Student: The target is the head-tail connector protein from Massilia.

Target sequence: MTTRLIAPPVGMAVSLSAARTAARLNGSDFDAELEIDILAITEDAEFEMQRAIITRSYLATLDRFEQRIRLAPSPLQSVTSIRYLDSDGVERTVPKEDYFVNSVATPGWVEPAIGKQWPAALLRTGAVNVEFISGYGANDGSTPAPIKKYLLAKIKEAYAPAGTATSPHLVRLLDPFKVYS

Starting binder: NRAEVRQYGERLRVRARLAREVYGAVEVTRASGDRENLARSEDLYGRTMEVFARVYEKYLEAAR

This is the structural model for those sequences.
Amino acid sequence: MTTRLIAPPVGMAVSLSAARTAARLNGSDFDAELEIDILAITEDAEFEMQRAIITRSYLATLDRFEQRIRLAPSPLQSVTSIRYLDSDGVERTVPKEDYFVNSVATPGWVEPAIGKQWPAALLRTGAVNVEFISGYGANDGSTPAPIKKYLLAKIKEAYAPAGTATSPHLVRLLDPFKVYS
Amino acid sequence: NRAEVRQYGERLRVRARLAREVYGAVEVTRASGDRENLARSEDLYGRTMEVFARVYEKYLEAAR
């Protein structure tokens, strides 16, 4: 299963102002580079936790249906669509009433509704595509405080003078949020 | 300088992950015909790679 963003990130998990302070940068001269650093450090933390912080739409691509399709990153908000190539190579959409979404589980998942089965799909790479939405909210105000603290500390370390000691314990701020699979 | 090599190497690693994620968005938006998000994804990918290249040069200088 391969999962990709449907669109580029729109918001950031920490504000540019907070990141400038953590990086000890004056003014906006480094904003273009700092924005990329925020996104990169955030993506690395999201990968570590298997979470999306800022709400985003994803496309999970599978070669075939699985009985229960687990969807990362968490928290799963909703499943937008499940599309597949049928045995004739025609793209079909699974009706929403034919599957059950568990968005309270961590990770969230989707499976056939009671009395239903996944349809027959073409035996081909990428025959099944699940579009879904995950995240905590639209902006840095939705970022959980321990995650925000971690991100700002990592930004501080990235901009610290070379040879500055790093803290191997910072990643433990993420421990309560890690999703194990 | 080994401390600098480690610092720049970590910066390269996290940027490489971001680049893969954003390139995935380029592929999806191209396939879907979403012209606006394709342009946004390609712009972000370009900016990500530009920053990556600058950090990579510093990494090579530190590794001398």

All structures and effects discussed here are a model's predictions, plausible but untested by experiment.

What does phenylalanine in place of the binder's Arg40 do?

Tutor: It is predicted to weaken binding greatly. Arg40, in helix 2, rests against Pro8 in a target loop, and the mutant has no reliable placement on the target. A rigid ring may fit poorly where a flexible, charged chain lies.

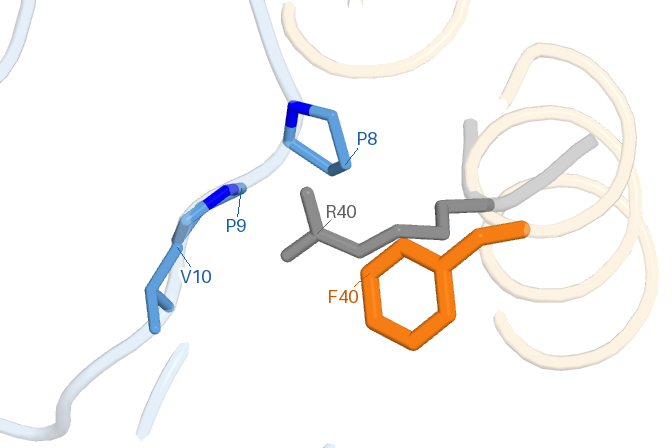
Phenylalanine in place of Arg40, overlaid on the earlier pose near Pro8, Pro9 and Val10, with the old side chain gray, the new one orange and target residues blue. The close-ups each come from a single predicted structure, whose polar contacts are dashed; some don't hold up in repeat predictions, and the text doesn't count them.

Student: And threonine in place of Ala25?

Tutor: That is predicted to strengthen binding. Alanine, in helix 1, only grazes the target's Leu5, Ala7 and Pro8, while threonine sits firmly against them, probably filling a small gap. The binder's Gly24 also gains a backbone hydrogen bond to the target's Arg4, though helix 2 loses some contact with the loop. This mutant becomes the running best.

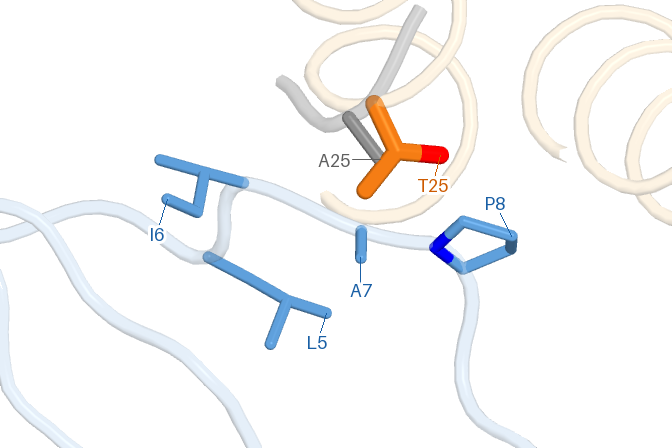
Threonine in place of Ala25, beside the target's Leu5, Ile6, Ala7 and Pro8.

Student: What about alanine in place of Gly24, tyrosine in place of Leu44 and methionine in place of Val51?

Tutor: Together they are predicted to impair binding severely, leaving the pose uncertain. In the running best, Gly24 bonds to the target's Arg4, Leu44 touches its Pro9 and Leu39, and Val51 its Glu33 and Ile36. Every replacement is larger, so crowding is plausible, but none can be singled out.

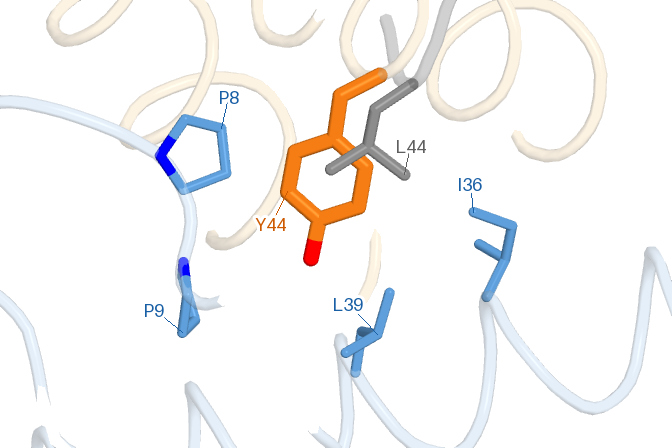
Tyrosine in place of Leu44, with the target's Pro8, Pro9, Ile36 and Leu39.

Student: Alanine in place of Arg13?

Tutor: Binding is predicted to weaken sharply, with no dependable pose. Arg13, in helix 1, forms a salt bridge with the target's Asp44. Alanine has neither the charge nor the reach for that, which suggests the pairing helps anchor the helix.

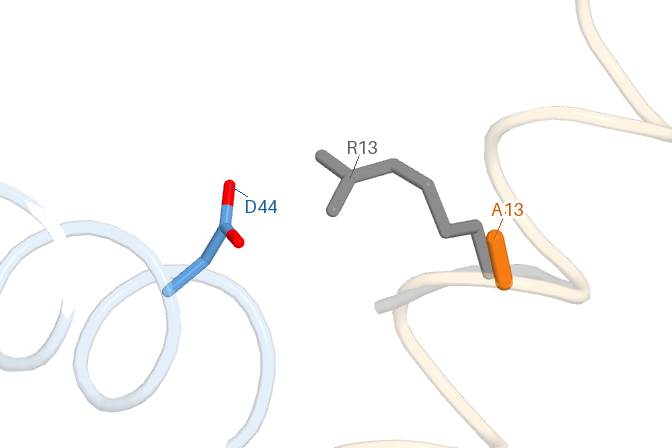
Alanine in place of Arg13, overlaid on the earlier pose near the target's Asp44.

Student: How does phenylalanine in place of Ser41 fare?

Tutor: It is predicted to impair binding. Serine, in helix 2, touches only the target's Pro8, while the ring spreads from Leu5 to Pro8. However, the binder's Glu21 loses contact with Leu5, and Gly24 loses its bond to Arg4. The extra bulk may displace helix 1.

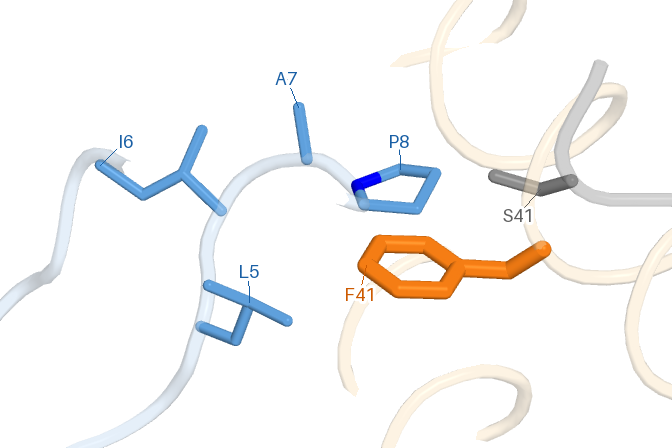
Phenylalanine in place of Ser41, against the target's Leu5, Ile6, Ala7 and Pro8.

Student: Tyrosine in place of Leu18?

Tutor: This one is predicted to improve binding. Tyrosine keeps leucine's contacts with Leu39 and Ala40 on a target helix and extends to Glu43, so a ring with a polar tip may suit this edge of a nonpolar patch. The binder's Val14 gains the target's Ile41, and Arg40 hydrogen-bonds to the backbone of Pro8, although Leu44 leaves Pro9 and Leu39. Tyr18 joins Thr25 in the running best.

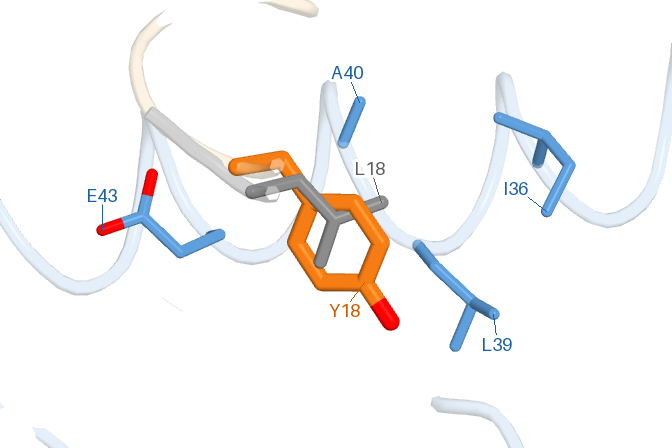
Tyrosine in place of Leu18, with the target's Ile36, Leu39, Ala40 and Glu43.

Student: Suppose we have leucine in place of Tyr18, glutamine in place of Glu21 and isoleucine in place of Arg54?

Tutor: The trio is predicted to weaken binding greatly, and no trustworthy pose emerges. Beforehand, Tyr18 covers its patch, Glu21 touches the target's Leu5 and Glu43, and Arg54 just brushes its Glu33. Glutamine should remove a repulsion from Glu43, so the contacts offer no clear explanation.

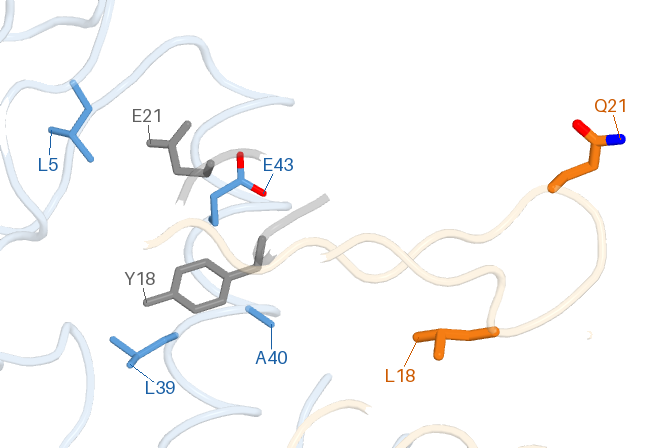
Glutamine in place of Glu21 and leucine in place of Tyr18, overlaid on the earlier pose near the target's Leu5, Leu39, Ala40 and Glu43.

Student: Leucine in place of Val14?

Tutor: That is predicted to weaken binding. Valine, in helix 1, nestles against the target's Ala40, Ile41 and Asp44, while leucine keeps only Asp44. The binder's Gln7 also loses its hydrogen bond to the target's Glu157 backbone. The site seems to suit a shorter side chain.

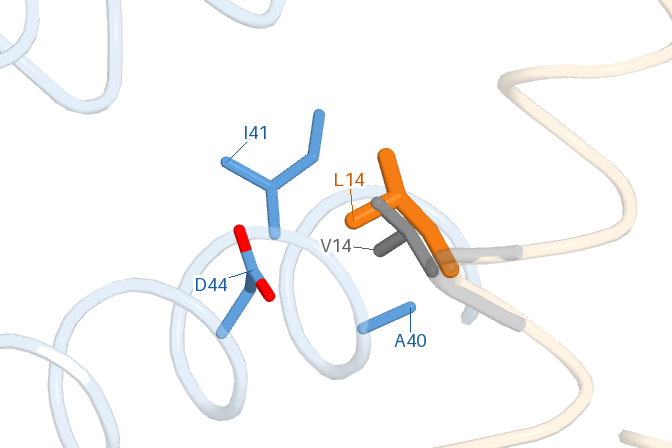
Leucine in place of Val14, near the target's Ala40, Ile41 and Asp44.

Student: What of glycine in place of Arg17, leucine in place of Tyr18 and tyrosine in place of Phe52?

Tutor: They are predicted to impair binding heavily. Arg17 lies against the target's Glu43 and Phe47 and forms a salt bridge with Asp44; glycine loses all of this and tends to destabilize helices. Leu18 retains only Ala40, and neither residue at binder position 52 makes lasting contact. Losing Arg17 is a likely cause, though it is not isolated.

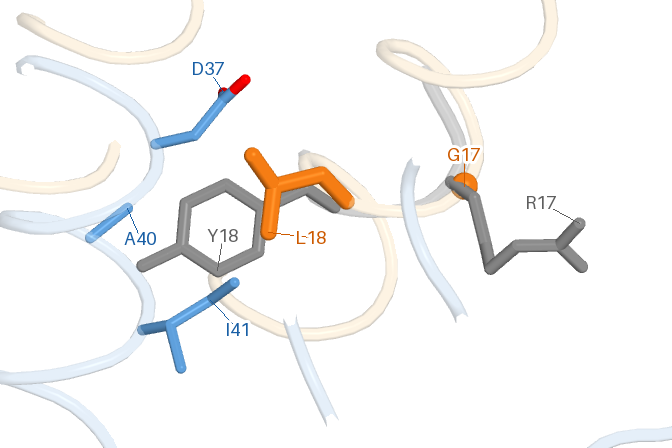
Leucine in place of Tyr18 and glycine in place of Arg17, with the old binder overlaid on the new pose near the target's Asp37, Ala40 and Ile41.

Student: Arginine in place of Lys58?

Tutor: It is predicted to weaken binding substantially. Lysine has no stable contact, whereas arginine forms a salt bridge with the target's Glu33. Meanwhile, the binder's Gln7 loses its bond to Glu157, and Arg11 its contact with Ala158. The new bridge may shift the binder, but these changes hardly explain so large a drop.

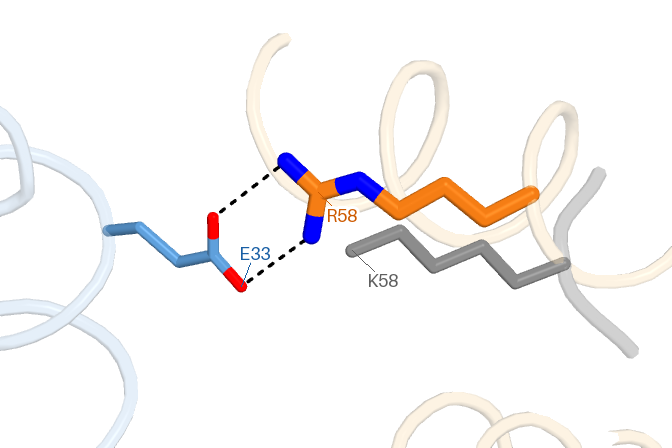
Arginine in place of Lys58, beside the target's Glu33.

Student: Methionine in place of Arg40?

Tutor: Binding is predicted to be badly impaired, with the placement in doubt. Arg40 here donates a hydrogen bond to the target's Pro8 backbone, which methionine's side chain cannot do. Since both a ring and a flexible nonpolar chain fare poorly, polarity or charge probably matters more than flexibility.

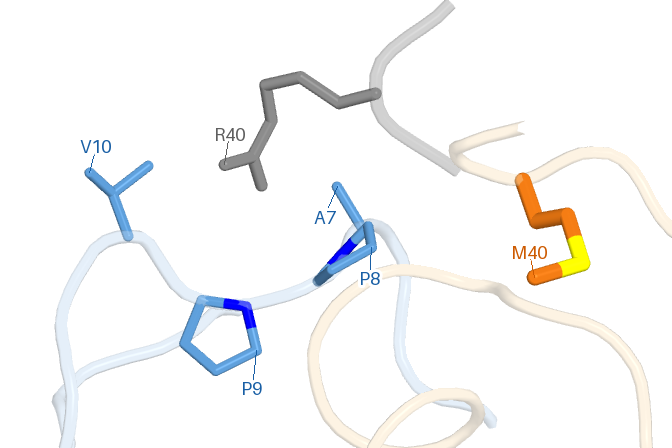
Methionine in place of Arg40, overlaid on the earlier pose near the target's Ala7, Pro8, Pro9 and Val10.

Student: And lysine in place of Arg13, tryptophan in place of Leu44 and arginine in place of Val55?

Tutor: This mutant is predicted to weaken binding markedly and has no convincing pose. Originally, Arg13 pairs with the target's Asp44, Leu44 touches its Pro8, and Val55 skims its Glu33. Lysine keeps the charge with less reach, and tryptophan may crowd the loop, but their effects cannot be separated from that of Arg55.

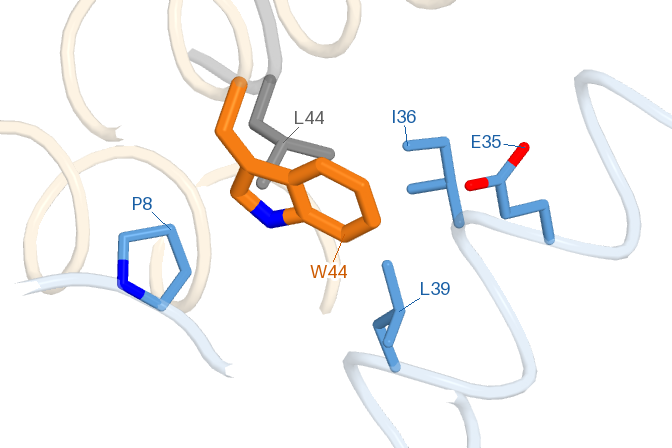
Tryptophan in place of Leu44, with the target's Pro8, Glu35, Ile36 and Leu39.

Student: Tyrosine in place of Val28?

Tutor: It is predicted to leave binding about the same. Tyrosine keeps valine's contacts with the target's Arg4 and Ile6 and adds Leu59. Farther along helix 1, Gln7 loses hydrogen bonds to the target's Glu157 and Ala158, perhaps cancelling the gain. The running best keeps Val28.

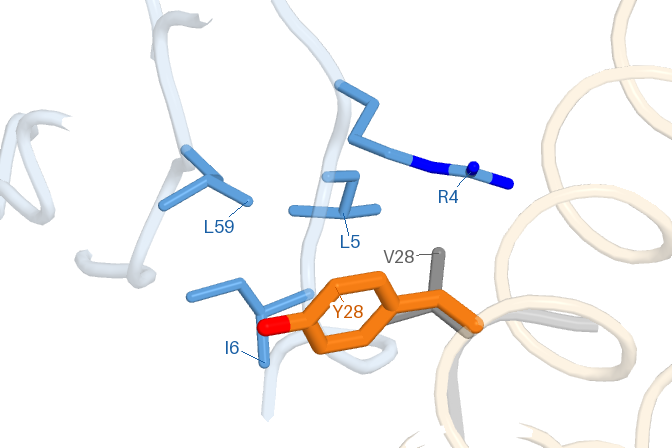
Tyrosine in place of Val28, with the target's Arg4, Leu5, Ile6 and Leu59.

Student: What about isoleucine in place of Gln7, leucine in place of Thr25 and leucine in place of Arg47?

Tutor: The set is predicted to impair binding severely, and the pose becomes unreliable. Gln7 hydrogen-bonds to the target's backbone at Glu157, Ala158 and Ala160, Thr25 fits against Leu5, Ala7 and Pro8, and Arg47 forms a salt bridge with Glu35. Nonpolar side chains cannot supply those polar links, and leucine may overfill the Thr25 site. Any of these could contribute.

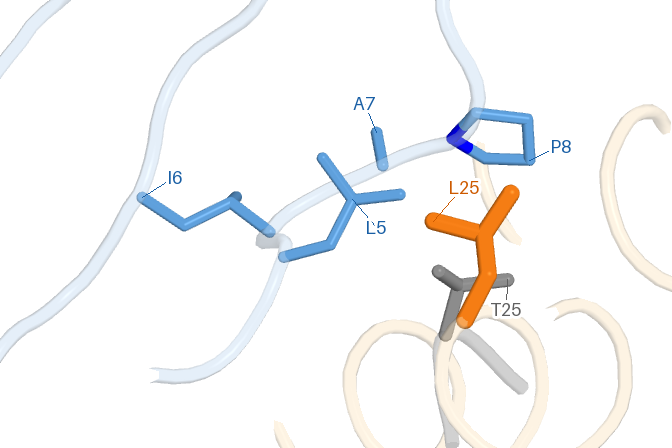
Leucine in place of Thr25, overlaid on the earlier pose near the target's Leu5, Ile6, Ala7 and Pro8.

Student: Alanine in place of Thr25?

Tutor: That reversal is predicted to weaken binding greatly. Alanine keeps the target's Leu5 but loses Ala7 and Pro8, supporting the idea that threonine fills a gap there.

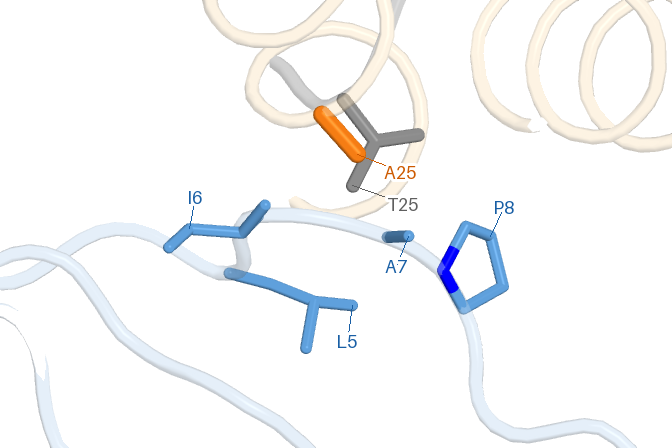
Alanine in place of Thr25, beside the target's Leu5, Ile6, Ala7 and Pro8.

Student: And leucine in place of Glu4, isoleucine in place of Arg15 and leucine in place of Tyr18?

Tutor: Together they are predicted to strengthen binding, giving a new running best. Leu4 keeps the contact with the target's Ala162, plausibly a better partner for a nonpolar residue. Ile15 trades a salt bridge with Asp37 for nonpolar contact with Ile36. Leu18 gives up Glu43 but holds Leu39 and Ala40, while the binder's Arg40 loses its hydrogen bond. No single mutation can take the credit.

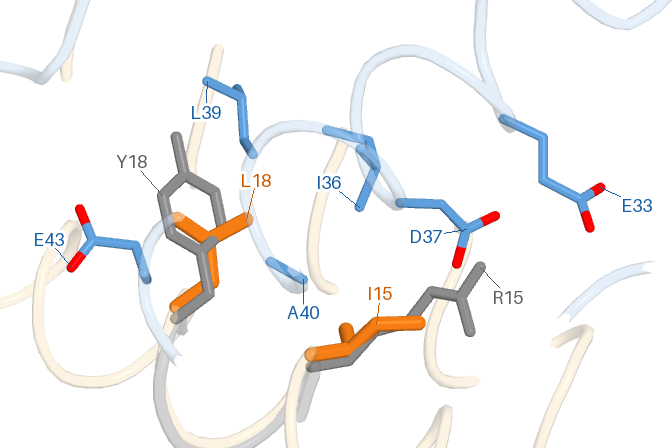
Leucine in place of Tyr18 and isoleucine in place of Arg15, with the target's Glu33, Ile36, Asp37, Leu39, Ala40 and Glu43.

Student: Which design is best overall?

Tutor: That last mutant, which differs from the start by Leu4, Ile15 and Thr25. It is predicted to bind far more strongly, and its modelled interface is confident.

Final binder: NRALVRQYGERLRVIARLAREVYGTVEVTRASGDRENLARSEDLYGRTMEVFARVYEKYLEAAR

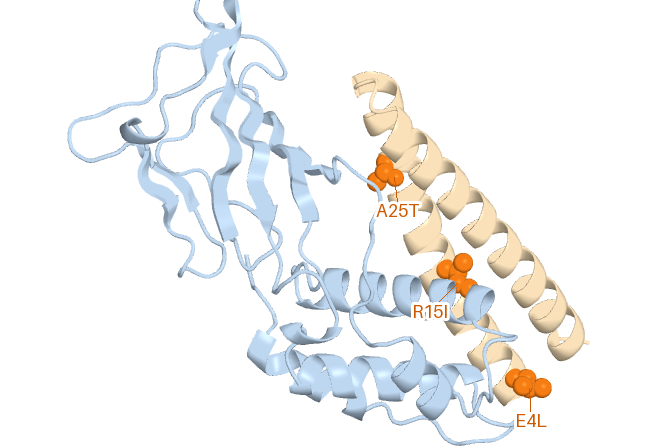
The final complex, with the target pale blue, the binder pale orange and side chains that differ from the start as orange spheres.

Student: So what does this target want from a binder?

Tutor: The predictions favor positive charges facing its acidic residues: Arg13 and Arg17 at Asp44, Arg11 at Glu33 and Asp37, and Arg47 at Glu35. Of these, only Arg13 is changed on its own. They also favor well-fitted side chains: Thr25 against the target's Leu5, Ala7 and Pro8, Val14 against Ala40, and leucine or tyrosine at binder position 18 over Leu39. Leu4 and Ile15 are supported only in combination, and Gln7 supplies hydrogen bonds to the target's backbone.

They disfavor nonpolar replacements for the binder's Arg40, shrinking Thr25, and extra bulk at positions 14 and 41, and possibly 44. An added contact, even a salt bridge like that of Arg58, need not improve predicted binding when others are lost with it.